# Gripping a surface of small side chains

Alanine, serine, glycine and valine give a binder little to hold. A site rich in them, with only an occasional acid, poses a chemical problem: how much of the grip can come from side chains, and how much must come from the backbone? That was the problem with this target, a Ser-Thr-rich glycosyl-phosphatidyl-inositol-anchored membrane family domain protein from Agaricales.

The target sequence: MKFFATLLASSFTVATVAAQFGSALVINTPARLVEGQSALLTWSGGVAPYELSVQAGNAPGKTLEDLGKQDGTSFTWQVDIAAGTSVEFEVVDSAGSVAQSAAVTIQ

The starting 91-residue minibinder: ERLLNVLFNKNQDGTYKLAVFLKDGKERYKFWRIFKSPKDVEKYLKEELGEMGKYLLPIYYEFLKNGRIVPQSVEPSEEFLKEMKEKAKQQ

Predicted complex (target, then binder):
Amino acid sequence: MKFFATLLASSFTVATVAAQFGSALVINTPARLVEGQSALLTWSGGVAPYELSVQAGNAPGKTLEDLGKQDGTSFTWQVDIAAGTSVEFEVVDSAGSVAQSAAVTIQ
Amino acid sequence: ERLLNVLFNKNQDGTYKLAVFLKDGKERYKFWRIFKSPKDVEKYLKEELGEMGKYLLPIYYEFLKNGRIVPQSVEPSEEFLKEMKEKAKQQ
């Protein structure tokens, strides 16, 4: 026997998401980064537009490159940081949520 | 008015990162640590943190089990927020 729940959609005037705990914003960790090649950076969730940046790996707050405002959820990055450098990617949405990838060493 | 982002990651070099971001009105706080092993993360959350550790520990176990963190519906306590701000300033 299957039960179907009818989702009641109602119009709410939602005053706020006054406290958002946890985040749906996620940026994917590239499997491989190679100096001189491009890499596709992808993320999901949060509220567009976004700010995307390359951070020093394991040193949050040290921005190596500002990749700027992003209206979508992907960016093709030309890897112009030297091999051997550890990097991670940070995305900030328009609500102020922050997500970071794991650190990856550029090959 | 308040946003809390909790991030756990396993880095390519085998280390683990905890990062916590708090937006409180116009103020922004960040706190992060790198650990050599998952046991070190657990020990830190249990032994070195107070209310922050109590809040973060179940999130960490979910990360270990599933490799990801889901949005949290449990609001952090005022004691968590105070501790978070202190830790962020000391870093």
């Amino acid at each position: 026997m299957k039960f179907f729940a009818t989702l009641l959609a109602s119009s709410f005037t939602v005053a706020t998401v006054a406290a958002q705990f946890g985040s749906a914003l996620v940026i994917n960790t590239p499997a491989r980064l190679v100096e001189g090649q491009s890499a596709l950076l992808t993320w999901s969730g949060g509220v567009a537009p976004y700010e995307l940046s390359v951070q020093a790996g394991n040193a949050p707050g040290k921005t190596l490159e500002d990749l700027g405002k992003q209206d979508g959820t992907s960016f093709t990055w030309q890897v112009d940081i030297a091999a051997g450098t550890s990097v991670e990617f940070e995305v900030v949405d328009s609500a102020g949520s922050v997500a970071q990838s794991a650190a990856v060493t550029i090959q | 008015e308040r946003l809390l982002n909790v991030l756990f990651n396993k880095n390519q070099d085998g280390t683990y990162k905890l990062a916590v971001f708090l937006k409180d009105g116009k103020e922004r706080y960040k706190f992060w640590r790198i650990f050599k092993s998952p046991k070190d993360v657990e020990k830190y959350l249990k032994e070195e943190l107070g209310e922050m550790g109590k809040y973060l520990l179940p999130i960490y176990y979910e990360f270990l089990k599933n490799g990801r963190i889901v949005p949290q519906s449990v609001e952090p306590s005022e004691e968590f927020l105070k501790e978070m701000k202190e830790k962020a300033k000391q870093q």

A script chose several swaps per step, applying them to the best design so far, here called the working design. Every structure and effect below was computed, and none was measured.

## The first strand and its neighbours

Step 1 made E1M, N11F and W32Y, and the predicted result was a large setback. The variant found no reliable placement on the target. The binder's N11 had hydrogen bonded to the target's N58 and A103 backbone, which phenylalanine's side chain cannot do, while W32 had rested on the target's A59 and P60. Either change may have mattered.

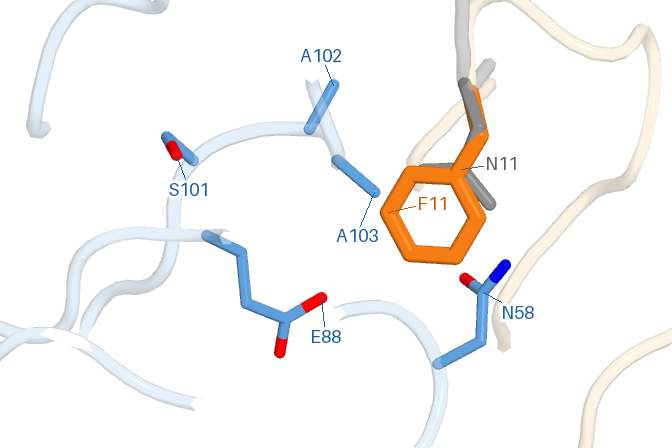
N11F laid onto the earlier pose near the target's N58 and A103, with the old side chain gray, the new one orange and target residues blue. Each close-up shows one of several predicted models, with close polar atoms joined by dashes; the description keeps to bonds found in a majority of the models.

In step 2, R2E, L4P, V74R and E75D were predicted to reduce affinity sharply against the working design. No dependable complex emerged. The binder's R2 had paired backbone to backbone with the target's Q20, and L4 with Q20 and G22. Proline has no amide hydrogen to donate and fits strands poorly, making L4P a natural suspect.

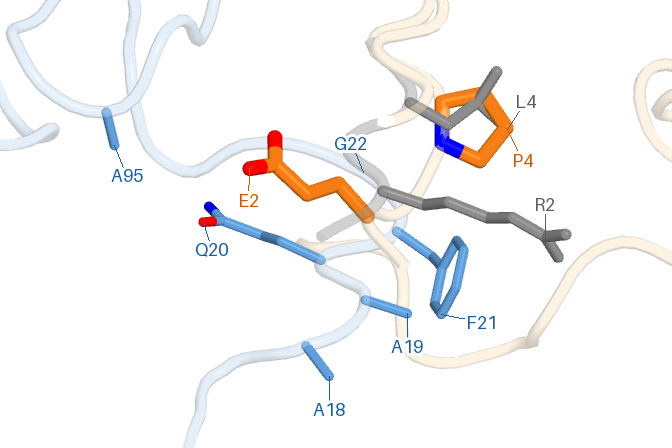
L4P and R2E laid onto the earlier pose beside the target's Q20, F21 and G22.

The step 3 variant, with R2E, Q12V and I34V, probably bound far less strongly, according to the prediction. Its position was unresolved. The binder's Q12 had paired with the target's A103 backbone, lain against V104 and hydrogen bonded to the T105 backbone. Valine lacks glutamine's reach and polar tip. I34V also shortened a side chain that had met the target's N58.

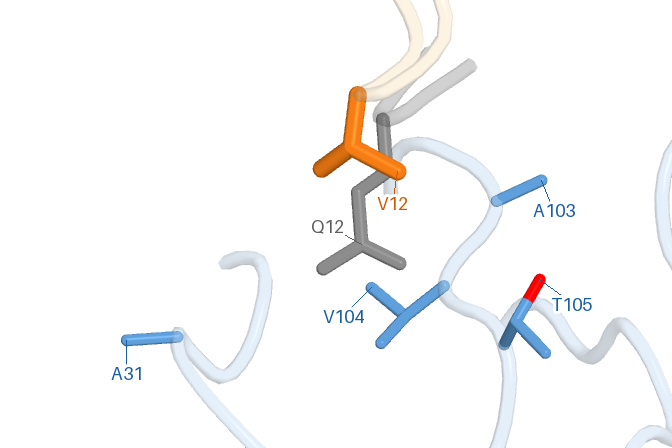
Q12V laid onto the earlier pose near the target's A103, V104 and T105.

Step 4 examined R2K, N9R, K30Y and P71F, and the computed result was a heavy loss of binding, with no trustworthy pose. The binder's N9 had hydrogen bonded to the target's Q100 backbone beside A102, and P71 had sat on the target's S23 and A24. Arginine and phenylalanine may have been too bulky for those spots.

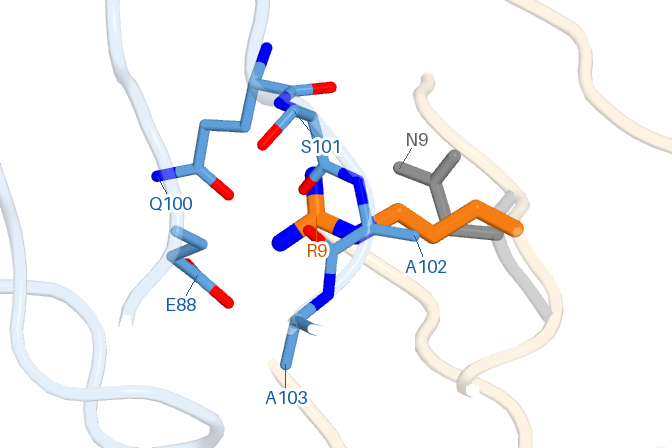
N9R laid onto the earlier pose near the target's Q100, S101 and A102.

## The sheet against the target's V98 to Q100

Step 5 tried L7R, F21H and W32R, and the computed verdict was strongly detrimental. The variant had no settled position. The binder's L7 had covered the target's A99 and Q100, its F21 had covered V98 and Q100, and its W32 had covered A59 and P60. Making all three more polar plausibly removed much of the nonpolar contact.

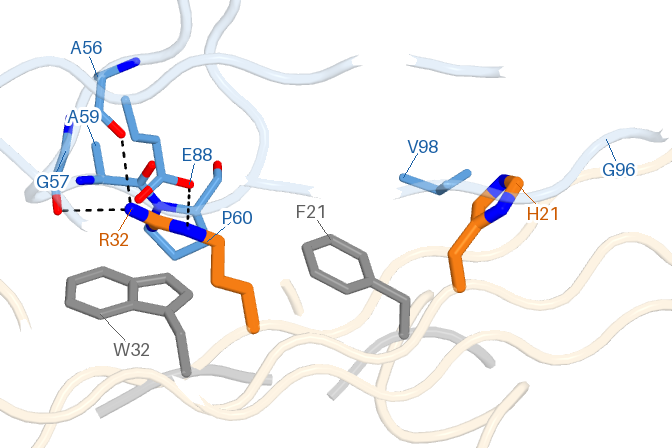
W32R and F21H with the target's A59, P60 and V98.

Step 6 brought E1Q, L3M, L7H and P71S, in sum a predicted setback. The binder shifted. Its M3 met the target's S97, where leucine had met Q20, A95 and G96. H7 kept the target's A99 and hydrogen bonded to the V98 backbone, while Q1 and S71 made no lasting contact. A new salt bridge from the binder's K30 to the target's E90 apparently could not offset the losses, which included binder L4's backbone pairing.

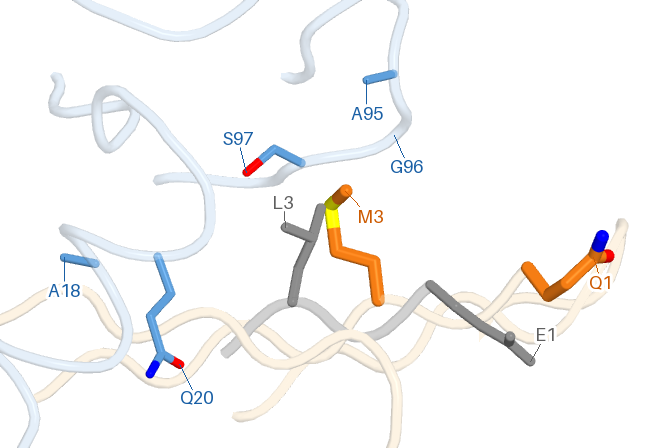
L3M and E1Q near the target's Q20, A95, G96 and S97.

In step 7, L7K, F21L and Y55N were expected to cut affinity severely, and no credible complex formed. Lysine put a charge where the binder had covered the target's A99, and leucine replaced the flat ring over the target's V98 and Q100. The binder's Y55 had only grazed the target, though changing it could have disturbed the binder's own fold.

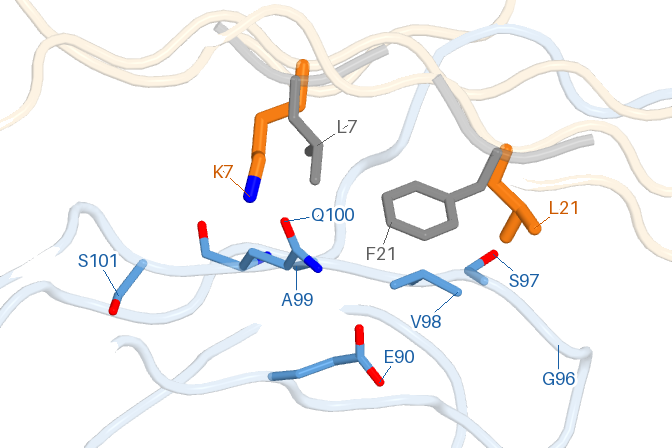
L7K and F21L laid onto the earlier pose along the target's V98, A99 and Q100.

With L4P, F21Y and P76V, the step 8 variant was modelled as probably binding much less strongly. Its placement was uncertain. Proline again threatened the strand pairing, and P76V altered a loop residue that had leaned on the target's F21. Tyrosine merely added a hydroxyl to the binder's own F21, but in this company its effect could not be read.

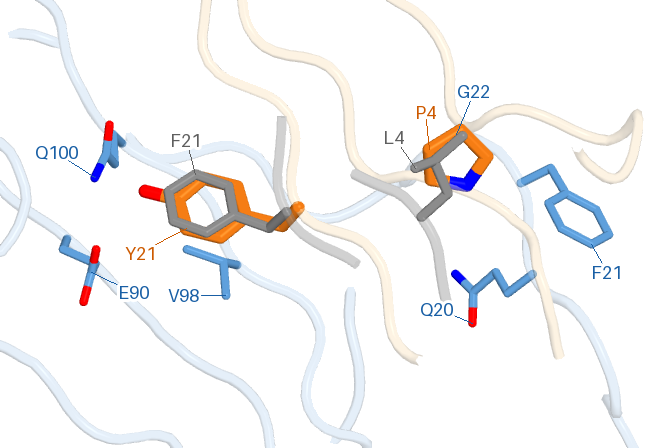
F21Y and L4P laid onto the earlier pose near the target's Q20, G22, V98 and Q100.

Step 9 tested E1M, N9D and A19K, and predicted binding fell far below the working design's. No clear pose was found. Aspartate's side chain cannot donate a hydrogen bond as the binder's N9 could to the target's Q100 backbone, and its charge may have sat badly near the target's E88. A19K added a long, charged chain where alanine had just brushed the target's Q100.

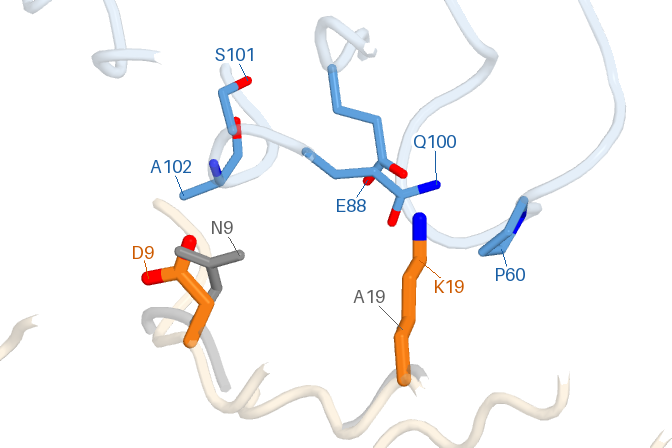
N9D and A19K laid onto the earlier pose near the target's E88, Q100 and A102.

## The target's N-terminal stretch

Step 10 combined L7F, N9L, F63T and R68Q, and the computed verdict was beneficial. The pose shifted. The binder's F7 kept the target's A99 and paired with the A15 backbone. L9 gave up asparagine's hydrogen bond but lay against the target's V14 and A102. T63 reached the target's A15 and Q68 brushed V14, where neither predecessor had held a contact.

The binder's L4 lost its earlier pairing, but its first strand now bridged two segments of the target. Nonpolar side chains plausibly suited those alanines and valines, although no single swap could be credited. All four were carried forward in the new working design.

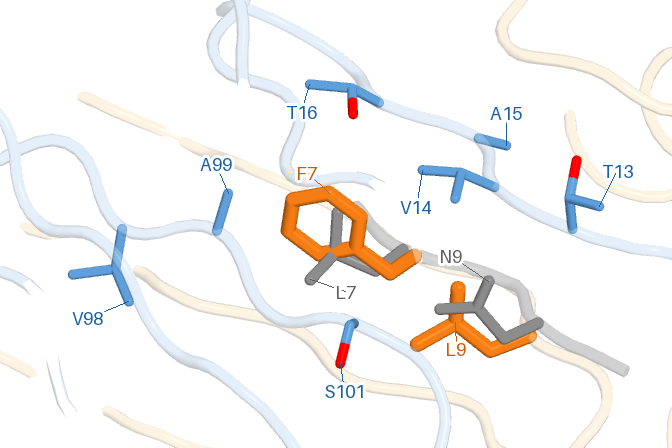
L7F and L9's replacement of N9, with the old binder laid onto the new pose, near the target's V14, A15 and A99.

Step 11 made F8I, Q12V and K23R, which amounted to a large predicted setback without a reliable pose. The binder's F8 had only skimmed the target's T13 to A15, and K23 had rested on the target's G96. Q12V again removed a polar side chain from beside the target's A103 to T105, strengthening the suspicion that glutamine mattered there.

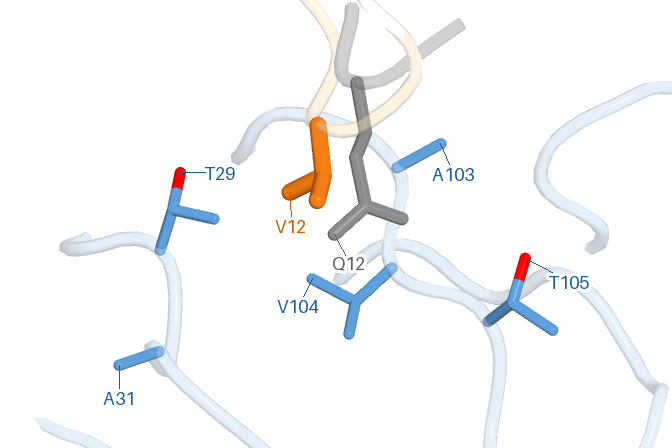
Q12V near the target's A103, V104 and T105.

In step 12, L3I, F7L and W32S were predicted to lower affinity relative to the working design. The binder moved. Its I3 kept the target's A95 to S97 but lost Q20. L7 met the target's T6, A99 and Q100 but lost the A15 pairing, and S32 no longer reached the target's N58 or P60. Shrinking two aromatic side chains probably cost useful surface.

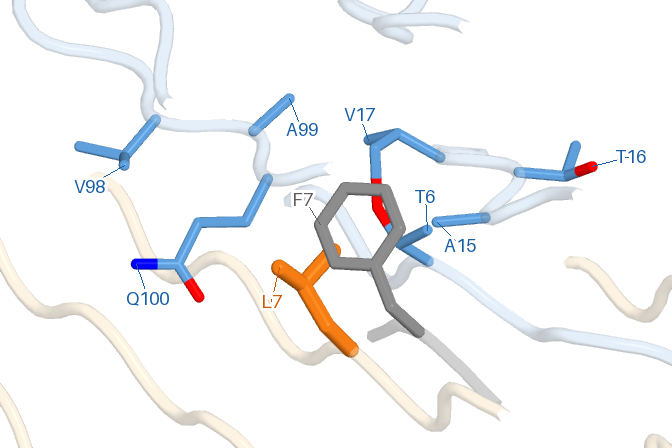
F7L near the target's T6, A15, A99 and Q100.

The step 13 variant, carrying L4D, V6Y, K10M and K30N, probably bound far more weakly, by the prediction. In a shifted pose, the binder's D4 hydrogen bonded to the target's S97 and V98 backbone. However, Y6 lost valine's pairing with the target's T16, M10 only skimmed the target's F12 where lysine had rested, and N30 gave up the salt bridge to the target's E90. Disrupted strand pairing was one plausible cause.

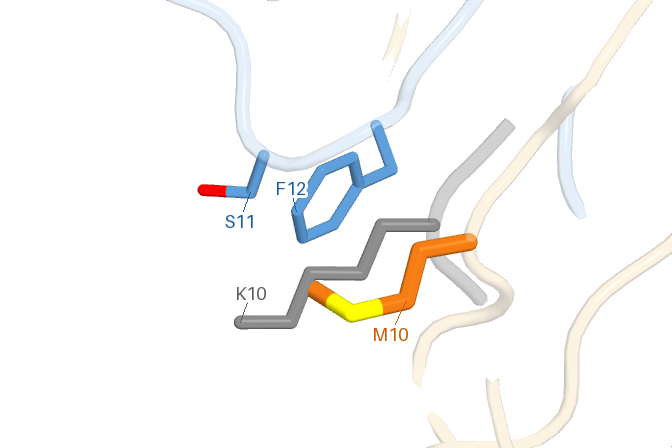
K10M beside the target's S11 and F12.

## The edge of the sheet and the binder's loop

Step 14 examined K30E, Q72E and V74K, and the result was a predicted gain in binding. The swapped residues' contacts did not explain it. The binder's E30 traded a salt bridge for a like charge near the target's E90. E72 left the target's V17 and only grazed Q20, while K74 just reached the target's F21.

The benefit may have arisen nearby. The binder's N5 gained a hydrogen bond to the target's S23, its S73 gained one to the Q20 backbone, and its L9 settled against S101, although some other contacts disappeared. All three swaps entered the working design.

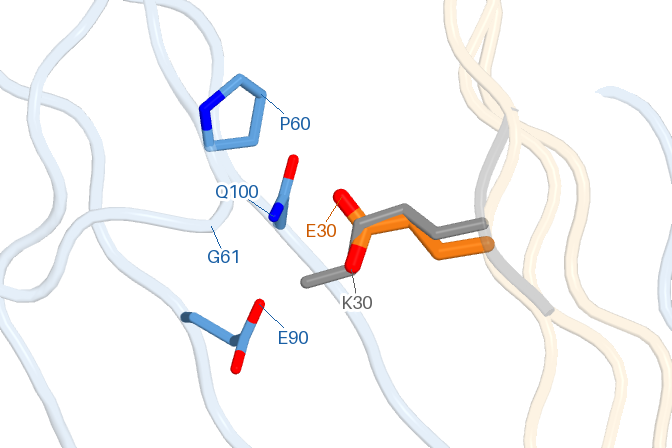
K30E near the target's P60, E90 and Q100.

Step 15 tried N5G, E30F, P71Y and E75L, and the computed verdict was heavily detrimental. The binder's N5 had hydrogen bonded to the target's Q20, S23, S97 and V98 backbone, and glycine kept none of this. The pose shifted, binder L4 lost its pairing with the target's F21, and L75 lost glutamate's contact with that residue. Y71 only brushed the target's T16. F30 removed the like charge and met the target's V98, evidently without compensating.

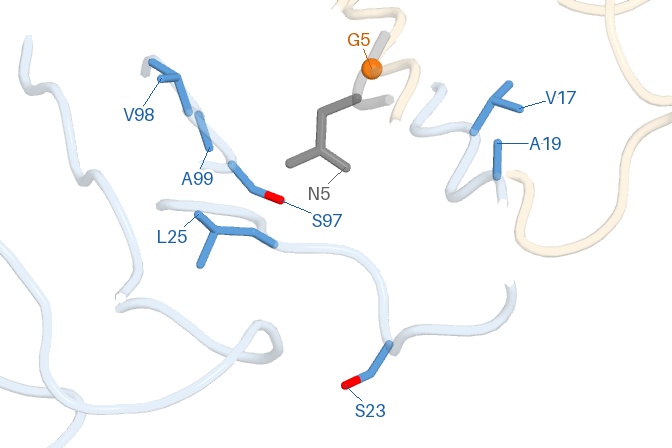
N5G near the target's S23, S97 and V98.

Step 16 made V6I, F7Q, Y55F and Y60F, overall a predicted setback. The binder's I6 lost valine's backbone pairing with the target's A18 and A19. Q7 gained a hydrogen bond to the target's Q100 backbone but lost the ring's contact with V17. Neither new phenylalanine held the target, and binder N5 lost its bonds to the target's S23 and S97. Even a modest change at position 6 may have upset the strand's alignment.

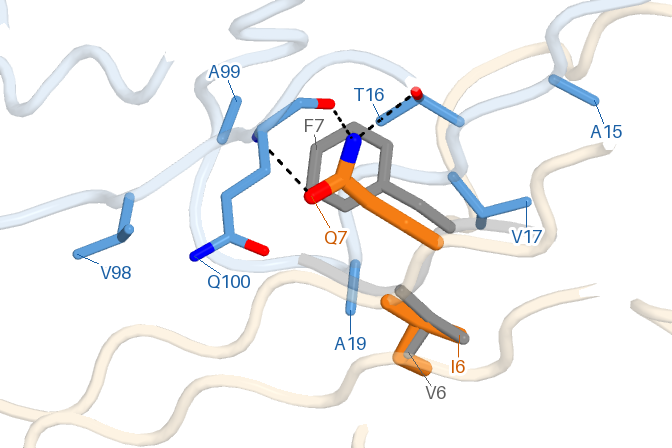
F7Q and V6I near the target's V17, A19, A99 and Q100.

## What this target wants

The best design overall came from step 14. It carried L7F, N9L, K30E, F63T, R68Q, Q72E and V74K, and was predicted to bind better than the start, with a confidently modelled interface.

Its sequence: ERLLNVFFLKNQDGTYKLAVFLKDGKERYEFWRIFKSPKDVEKYLKEELGEMGKYLLPIYYETLKNGQIVPESKEPSEEFLKEMKEKAKQQ

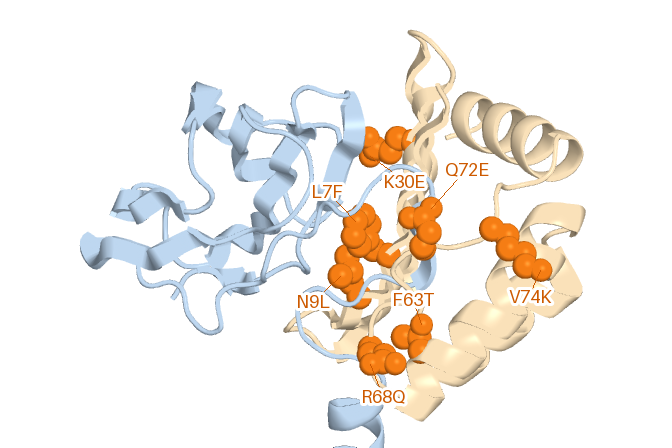
The whole final complex, with the target pale blue, the binder pale orange and side chains that differ from the start as orange spheres.

Because swaps always came in groups, advice on single positions remains inference. The predictions favored a first strand whose backbone paired with the target, through binder L4 with the target's F21 and V6 with A18 and A19. Along that strand, they favored an aromatic at position 7 over the target's V17 and A99, and a leucine at 9 against A15 and A102. Amide side chains at binder positions 5, 11 and 12 supplied hydrogen bonds, N5 around the target's S23 and S97, and N11 and Q12 around A103 to T105.

The favored design also kept binder F21 over the target's V98 and Q100, W32 on the target's P60, and K17 in a salt bridge with the target's E88. A salt bridge to the target's E90 was dispensable. The predictions went against variants with proline or glycine in the first strand, polar or charged residues at binder position 7, a charge at 9, valine at 12, or a smaller side chain at 32.